# Pairing a minibinder with an aromatic sheet

How does a small protein hold on to a β-strand surrounded by aromatic rings? Exposed backbone needs hydrogen-bond partners to replace the water it loses, while bulky side chains need cover that fits. This is the problem posed by a site on a DUF1566 domain-containing protein from Variovorax, approached here with an 85-residue minibinder.

Target sequence: MTTTLEAVKARQAELDKMIKELQLRAEAIVTTITTPETHIELRAGEHYAGAVLDETGRIEHHLVLMAARPSERLNWDDAMKWATEVGGVLPDRQEQALLFANCKPHLEAAWHWSSQAHEEDASYAWYCDFSTATSSAPTRATRVAPLPSAGFEPFGPSILLS

Starting binder: MTVEISLDDLRRQLAENDGRATYDLVDDGVRYRLTIAAATQDPDDPNIYDLELAVEPPGPNMGLAGRVQARLDGNRLTMDVALPR

Co-folded model of the target and the binder:
Amino acid sequence: MTTTLEAVKARQAELDKMIKELQLRAEAIVTTITTPETHIELRAGEHYAGAVLDETGRIEHHLVLMAARPSERLNWDDAMKWATEVGGVLPDRQEQALLFANCKPHLEAAWHWSSQAHEEDASYAWYCDFSTATSSAPTRATRVAPLPSAGFEPFGPSILLS
Amino acid sequence: MTVEISLDDLRRQLAENDGRATYDLVDDGVRYRLTIAAATQDPDDPNIYDLELAVEPPGPNMGLAGRVQARLDGNRLTMDVALPR
Repeated sequence: MTTTLEAVKARQAELDKMIKELQLRAEAIVTTITTPETHIELRAGEHYAGAVLDETGRIEHHLVLMAARPSERLNWDDAMKWATEVGGVLPDRQEQALLFANCKPHLEAAWHWSSQAHEEDASYAWYCDFSTATSSAPTRATRVAPLPSAGFEPFGPSILLS
Repeated sequence: MTVEISLDDLRRQLAENDGRATYDLVDDGVRYRLTIAAATQDPDDPNIYDLELAVEPPGPNMGLAGRVQARLDGNRLTMDVALPR
């Protein structure tokens, strides 16, 4: 079996051509998403906050800010219970970002609990501050505000709570 | 992160700032804000205080809040706080 330099160069050129063709095919691939028309019923005082996406970029559920508000400040455990009692859940941090972006006029300019406890120290839980970033406690005492109620209605059966 | 504060200063701020005391924390060049909203002396151990507090970073408006024990030594309260990293 005789391998010549010319034979090796020809095989290399063929591989280079194949690589280029595969690169062009990959660049030509377009992925699309379809956002179906969705009808979500909003009760009095409820506000649509948007769609929550999963890690593949598909709609996981829609988020609705409920009208219910607690009558007093609640610690995290009581806030979690309260949210369930009013038929909703507390938002996780991703949902809080959505509420902050889309629903902040309907929430008190205060701290609002997330459904998420701290991953390493269960004596802490996450919250979102819906006041301005320049709010400073030393100049004015700002009370720790009770929690937003964040409810959501999943598409189809309501069993898709994550 | 271990934090030390003055008990007298904490009480003064809680009295003067409508129930809130605020402290700046710096860790690895990052500035966090510590806010203490309540301090309750343990009924069985006068050297233990239960603090209701929050720690927030300079960037995102999300922070950690919880109840933490602090130990009093003289006028010095010492506690470990979690940072929202």

Every structure and outcome here is computed, with effects on binding inferred from models of the complex and never measured.

At the start, the binder's strand 5 pairs with the target backbone through binder Gly63, Ala65 and Arg67, which hydrogen-bond to target Tyr127, Ala125 and Ser123 respectively. All changes are in the binder, and residues numbered above 85 always belong to the target. Each variant is built on the running best and compared with it.

## Strand 5 and the C-terminal loop

What does p.Leu64Thr + p.Ala82Tyr do? It is expected to hurt badly. Leu64 lies against target His118, Tyr124 and Trp126, and Ala82, in the C-terminal loop, also meets Tyr124. The variant has no reliable docking position. Threonine may cover the rings poorly, or tyrosine may crowd them.

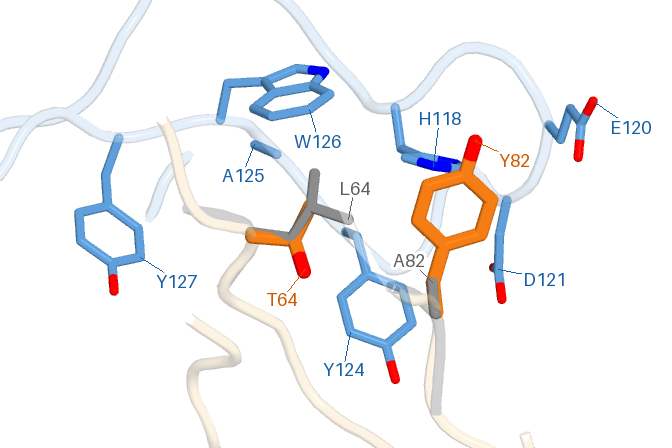
p.Leu64Thr + p.Ala82Tyr laid onto the earlier pose near target His118, Tyr124 and Trp126, with old side chains gray, new ones orange and target residues blue. The close-ups each come from a single predicted structure, whose polar contacts are dashed; the description keeps to bonds found in a majority of the models.

How about p.Leu64Ala + p.Arg67His + p.Val68Leu + p.Leu83Ile? This ranks far lower, with no dependable pose. Alanine removes most of Leu64's hydrophobic reach, a plausible cost. But binder Arg67 bonds to target Ser123, Val68 rests on Tyr124 and Leu83 grazes His118, so blame cannot be assigned.

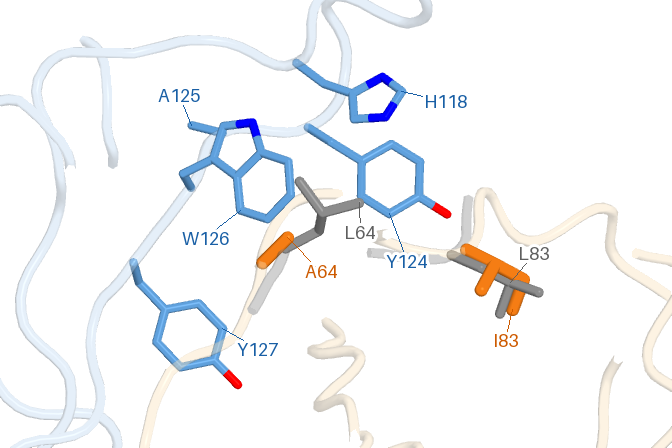
p.Leu64Ala and p.Leu83Ile laid onto the earlier pose beside target His118, Tyr124 and Trp126.

And p.Arg33Phe + p.Pro84Arg? The pair ranks lower, and its placement is uncertain. Arg33 on strand 3 has no stable partner, whereas Pro84 sits on target Trp126. Trading that compact ring for a flexible, charged chain may be the problem.

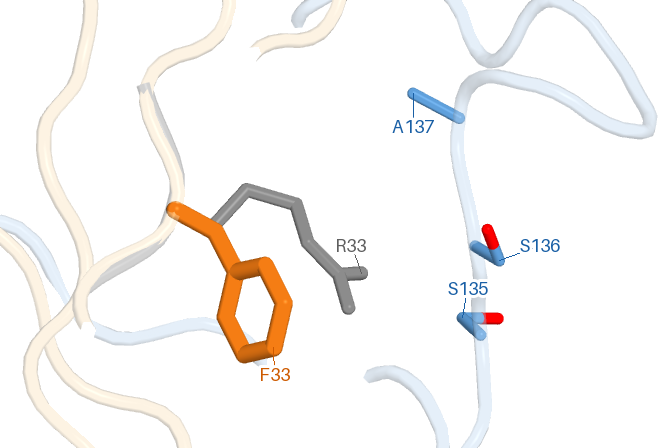
p.Arg33Phe laid onto the earlier pose near target Ser135, Ser136 and Ala137.

## Charges and rings beside the paired strand

What follows from p.Arg20Phe + p.Glu56Arg? It is expected to help, and becomes the running best. Binder Arg20, in a loop, sat near target Arg73, and Glu56 on strand 4 near target Asp129, both like-charge pairings. Now Phe20 brushes Ala141, and Arg56 forms a salt bridge with Asp129. Better charge matching probably outweighs losing Glu56's hydrogen bond to Tyr127 and Arg20's contact with Val144, though neither change is tested alone.

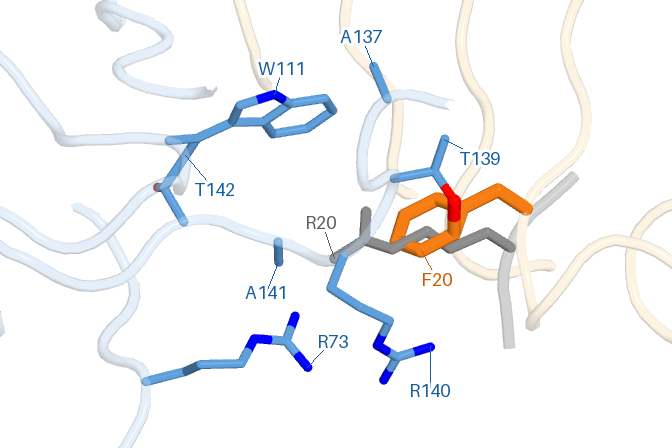
p.Arg20Phe among target Arg73, Arg140 and Ala141.

Where does p.Asp18Ser + p.Gly19Leu + p.Glu52Gln + p.Val68Ile land? Far lower, without a trustworthy pose. Binder Asp18 only skims target Arg140, Gly19 and Glu52 have no steady partners, and Val68 leans on Tyr124. These contacts explain little, although replacing a loop glycine can strain the fold.

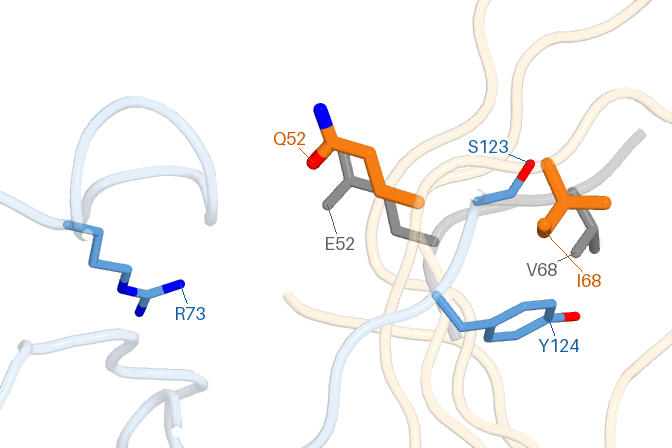
p.Glu52Gln and p.Val68Ile near target Arg73, Ser123 and Tyr124.

What of p.Gly29Asp + p.Ala54Ser + p.Asn61Ile + p.Ala82Leu? It is expected to hurt considerably. In the loop before strand 5, Ile61 keeps the backbone pairing with target Asp129 and gains Cys128, but loses asparagine's additional hydrogen bond. Ser54 puts a hydroxyl against Trp111 and Tyr127, Leu82 reaches His118, and position 29 stays clear. New contacts evidently need not improve the ranking.

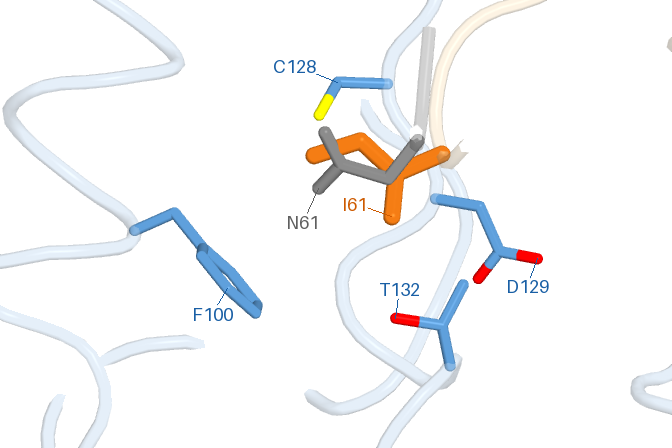
p.Asn61Ile beside target Phe100, Cys128 and Asp129.

How does p.Ala37Tyr + p.Ala65Ile fare? It ranks much lower, and the model cannot place it confidently. Ala37 on strand 3 has no regular partner, while Ala65 faces target Trp113 and Tyr127. Both changes add bulk, but the contacts do not show why this variant suffers.

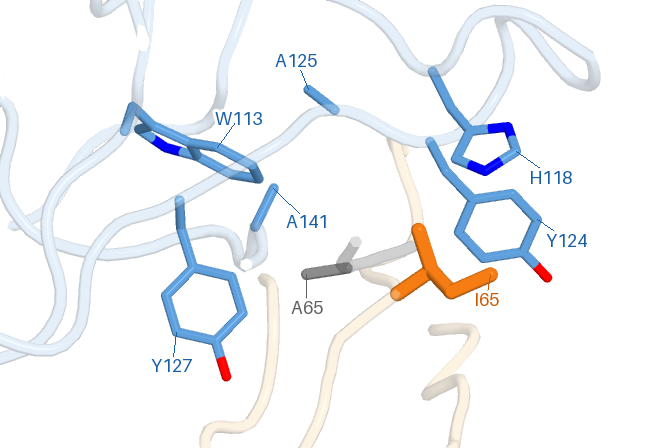
p.Ala65Ile near target Trp113, Ala125 and Tyr127.

## The loops and their neighboring strands

What happens with p.Pro58Val + p.Val81Pro? The variant ranks higher, and both changes are carried forward. Loop position 58 stays off the target, and Pro81 grazes target Tyr124 as valine did. The pose shifts, and binder Leu53 and Val68 leave Tyr124. No new contact accounts for the gain; altered loop geometry might.

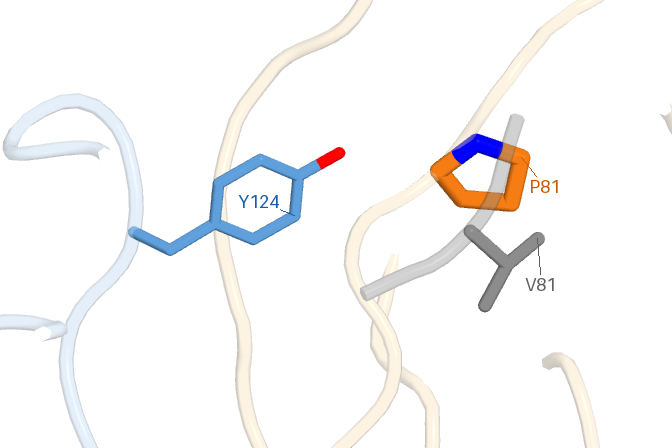
p.Val81Pro beside target Tyr124.

Which way does p.Gly63Lys + p.Ala82Val go? It is expected to hurt severely, and no credible pose emerges. Gly63 pairs with the backbone of target Tyr127, where a long side chain may not fit. Branched valine could also disturb Ala82's backbone hydrogen bond to Tyr124.

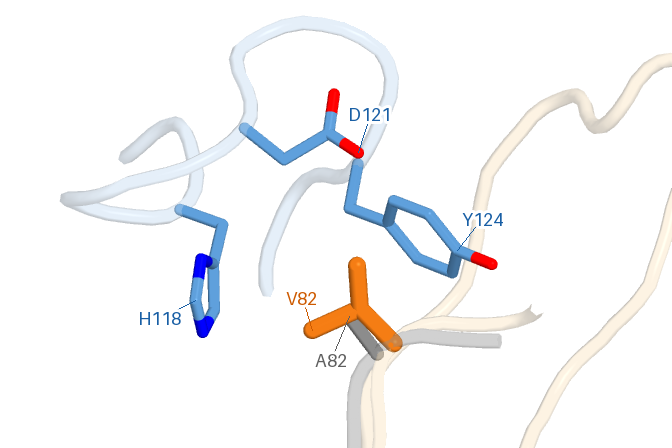
p.Ala82Val near target His118, Asp121 and Tyr124.

And p.Asp18Tyr + p.Leu83Asn? This ranks lower. Tyr18 makes a glancing contact with target Arg143, where aspartate had no steady partner, and Asn83 skims His118 as leucine did. The pose moves, returning binder Leu53 to Tyr124. Such faint contacts leave the decline unexplained.

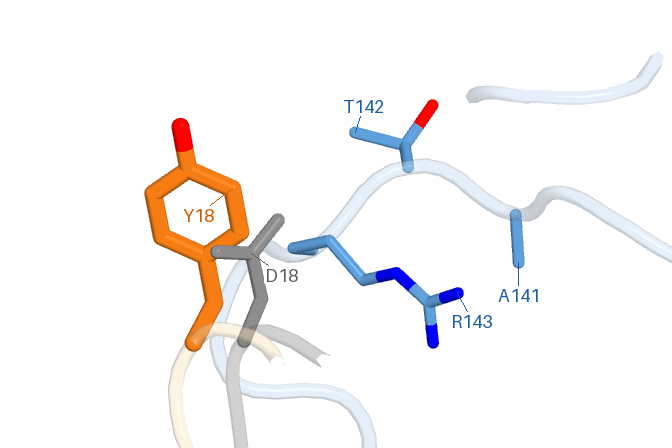
p.Asp18Tyr near target Ala141, Thr142 and Arg143.

What comes of p.Glu52Ala + p.Ala54Ser, both on strand 4? The pair is expected to hurt. Position 52 has no lasting contact either way, and Ser54 still meets target Trp111 and Tyr127. Both Ser54 variants lose ground, suggesting that a hydroxyl is costly to bury between these rings.

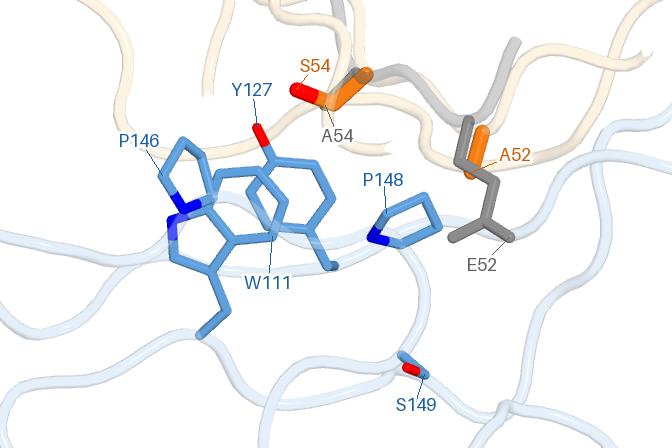
p.Ala54Ser and p.Glu52Ala with target Trp111, Tyr127 and Pro146.

How does p.Asn61Ala + p.Met62Tyr compare? It ranks far lower, with its docking unresolved. Alanine cannot make Asn61's side-chain bond to the backbone of target Asp129. Met62, on strand 5, fits against Arg93 and Cys128, where a rigid ring may adapt less well than a flexible thioether.

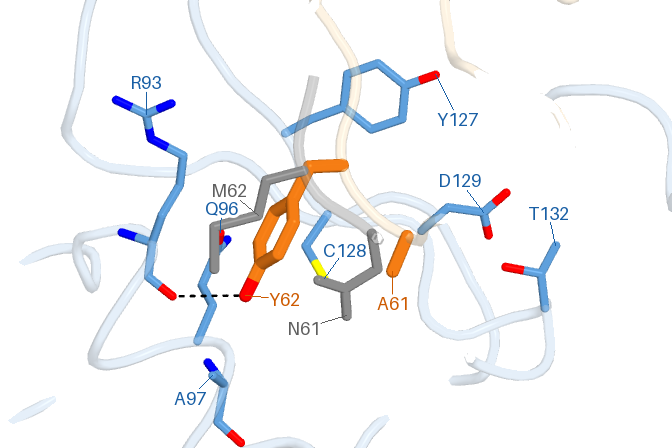
p.Met62Tyr and p.Asn61Ala near target Arg93, Cys128 and Asp129.

## The sheet facing Trp111 and Trp113

What is the effect of p.Phe20Asn + p.Thr35Ala + p.Ala54Gly + p.Arg56Leu? It is expected to hurt greatly. Leu56 still touches target Asp129 but cannot form the salt bridge, and Gly54 scarcely reaches Trp111 and Tyr127. Ala35 stays on Trp111, while Asn20 gains only light contacts around Ala141 in a shifted pose. The lost charge and methyl group are likely contributors.

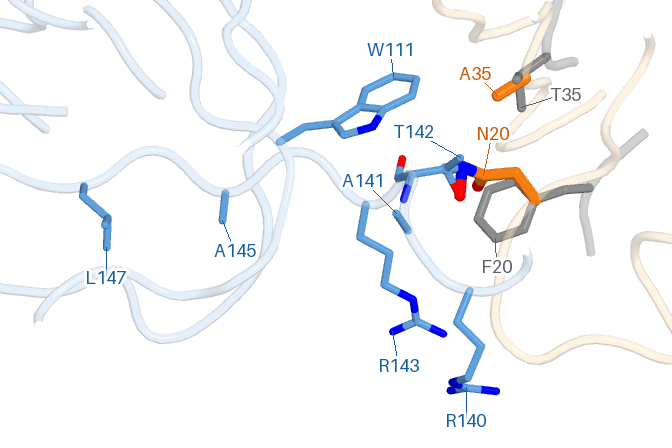
p.Phe20Asn and p.Thr35Ala near target Trp111, Ala141 and Arg143.

What about p.Ala37Tyr + p.Asn61Pro + p.Ala65Ile + p.Arg67Lys? This ranks higher and becomes the running best. Tyr37 reaches target Trp111. Ile65 keeps alanine's contacts and adds Trp111 and Val144, filling out a hydrophobic cluster. Pro61 lies on Phe100 and Cys128 while retaining the backbone pairing with Asp129, so asparagine's side-chain bond is dispensable here. Lys67 restores the backbone bond to Ser123, which had faded, and binder Met62 regains Gln96.

Tyr37 and Ile65 ranked much lower together earlier. Their value therefore seems to depend on the accompanying changes at 61 and 67, or the inherited ones at 58 and 81.

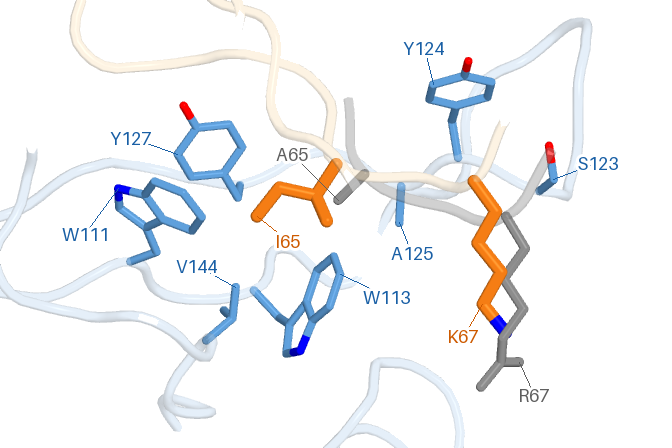
p.Ala65Ile and p.Arg67Lys with target Trp111, Trp113, Ser123, Tyr127 and Val144.

Where does p.Arg33Tyr + p.Leu64Pro + p.Ile65Val + p.Arg85Leu stand? Far lower, with no convincing pose. Proline lacks an amide hydrogen and could distort strand 5, besides giving up Leu64's reach over the target's rings. Valine shortens the side chain at 65, Arg33's contact with target Ser136 is put at risk, and terminal Arg85 has no steady contact to lose.

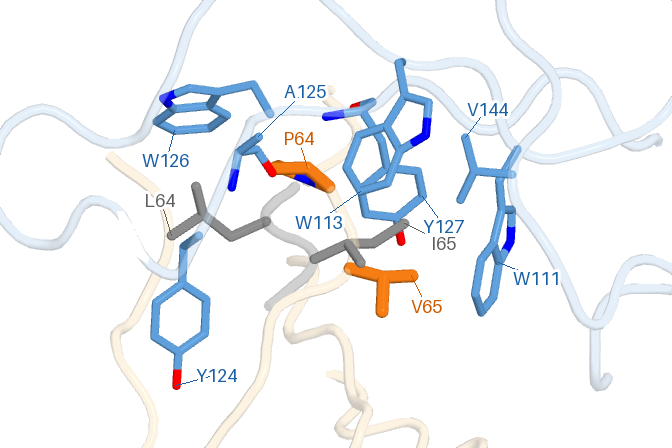
p.Ile65Val and p.Leu64Pro laid onto the earlier pose beside target Trp113, Tyr124, Trp126 and Tyr127.

## The rim near Asp121 and Asp129

What does p.Thr35Gly + p.Pro81Arg bring? It is expected to hurt substantially. Arg81 gains a salt bridge to target Asp121 and a hydrogen bond to Ser123, but Gly35 loses Trp111. As the pose shifts, binder Ala82 leaves Tyr124 and Pro84 trades Trp126 for His118 and Tyr124. The new polar bonds apparently cannot repay the disrupted packing.

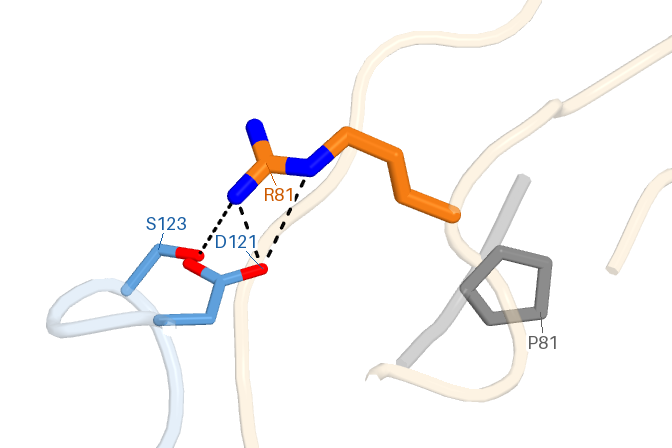
p.Pro81Arg with target Asp121 and Ser123, the old binder laid onto the new pose.

How does p.Phe20Gly + p.Met62Tyr + p.Pro81Glu + p.Leu83Ile turn out? It ranks much lower. In the running best, Phe20 covers the target loop from Pro138 to Ala141, and glycine abandons it. Tyr62 bonds to Arg93's backbone and meets Trp126 but loses Gln96 and Ala97. Glu81 bonds through its backbone to Tyr124 yet brings negative charge near Asp121, and Ile83 leaves His118. The binder shifts, pulling Thr35 and Tyr37 off Trp111, so the damage probably has several sources.

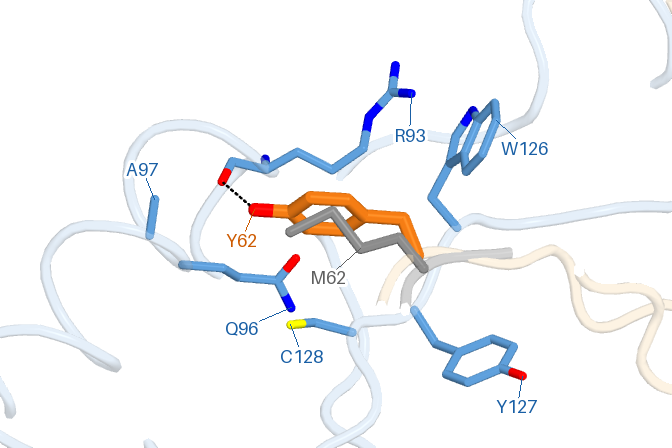
p.Met62Tyr near target Arg93, Gln96, Ala97 and Trp126, the old binder laid onto the new pose.

And p.Arg56Thr + p.Asp80Glu? The pair ranks far lower. Short, neutral Thr56 loses the salt bridge to target Asp129 and merely brushes Tyr127, while Glu80 gives up a slight loop contact with Tyr124. The pose moves too. Both variants that remove Arg56 fall sharply, supporting a role for its charge.

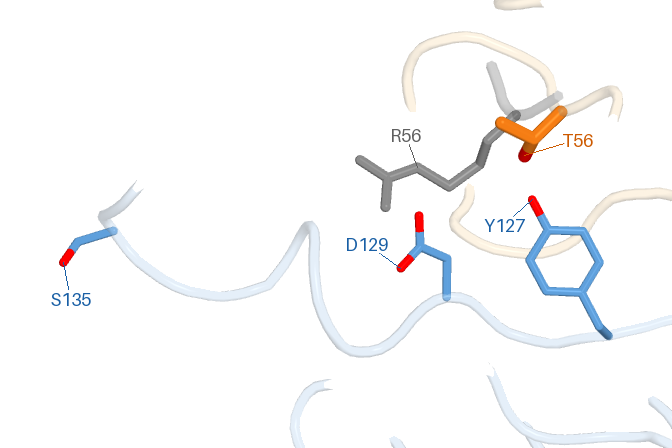
p.Arg56Thr near target Tyr127, Asp129 and Ser135.

## What this target asks of a binder

The best design overall ranks far higher than the start and has a confidently predicted interface. It carries p.Arg20Phe + p.Ala37Tyr + p.Glu56Arg + p.Pro58Val + p.Asn61Pro + p.Ala65Ile + p.Arg67Lys + p.Val81Pro.

Final binder: MTVEISLDDLRRQLAENDGFATYDLVDDGVRYRLTIYAATQDPDDPNIYDLELAVRPVGPPMGLIGKVQARLDGNRLTMDPALPR

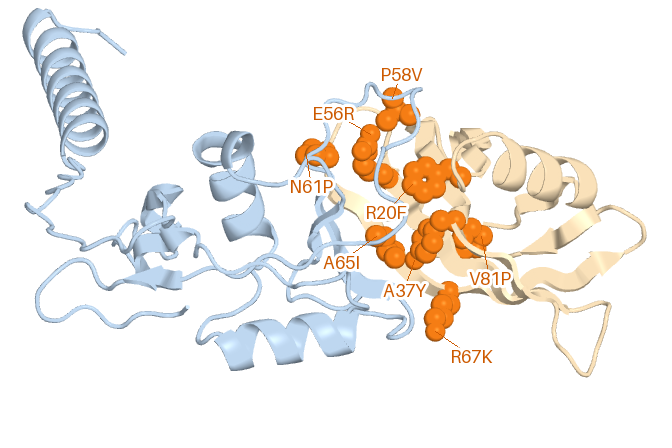
The whole final complex, with the target pale blue, the binder pale orange and side chains that differ from the start as orange spheres.

The predictions favor unbroken backbone pairing from binder positions 61, 63, 65 and 67 to target Asp129, Tyr127, Ala125 and Ser123. Along that stretch they favor Pro61 against Phe100, flexible Met62 against the Arg93 helix, glycine at 63, and Leu64 over His118, Tyr124 and Trp126. Given the right surroundings, Ile65 and Tyr37 join Thr35 and a small, nonpolar Ala54 around target Trp111.

At the edges, the models prefer a long, positive side chain at binder position 56 facing target Asp129, an aromatic ring at 20, and the compact Pro81, Ala82 and Pro84 beside Tyr124 and Trp126. They disfavor like-charge neighbors, bulk at 63 or 82, tyrosine at 62, serine or glycine at 54, replacing Leu64, and polar bonds gained at the expense of aromatic packing. Because every variant combines changes, these preferences remain inferences about a predicted fit.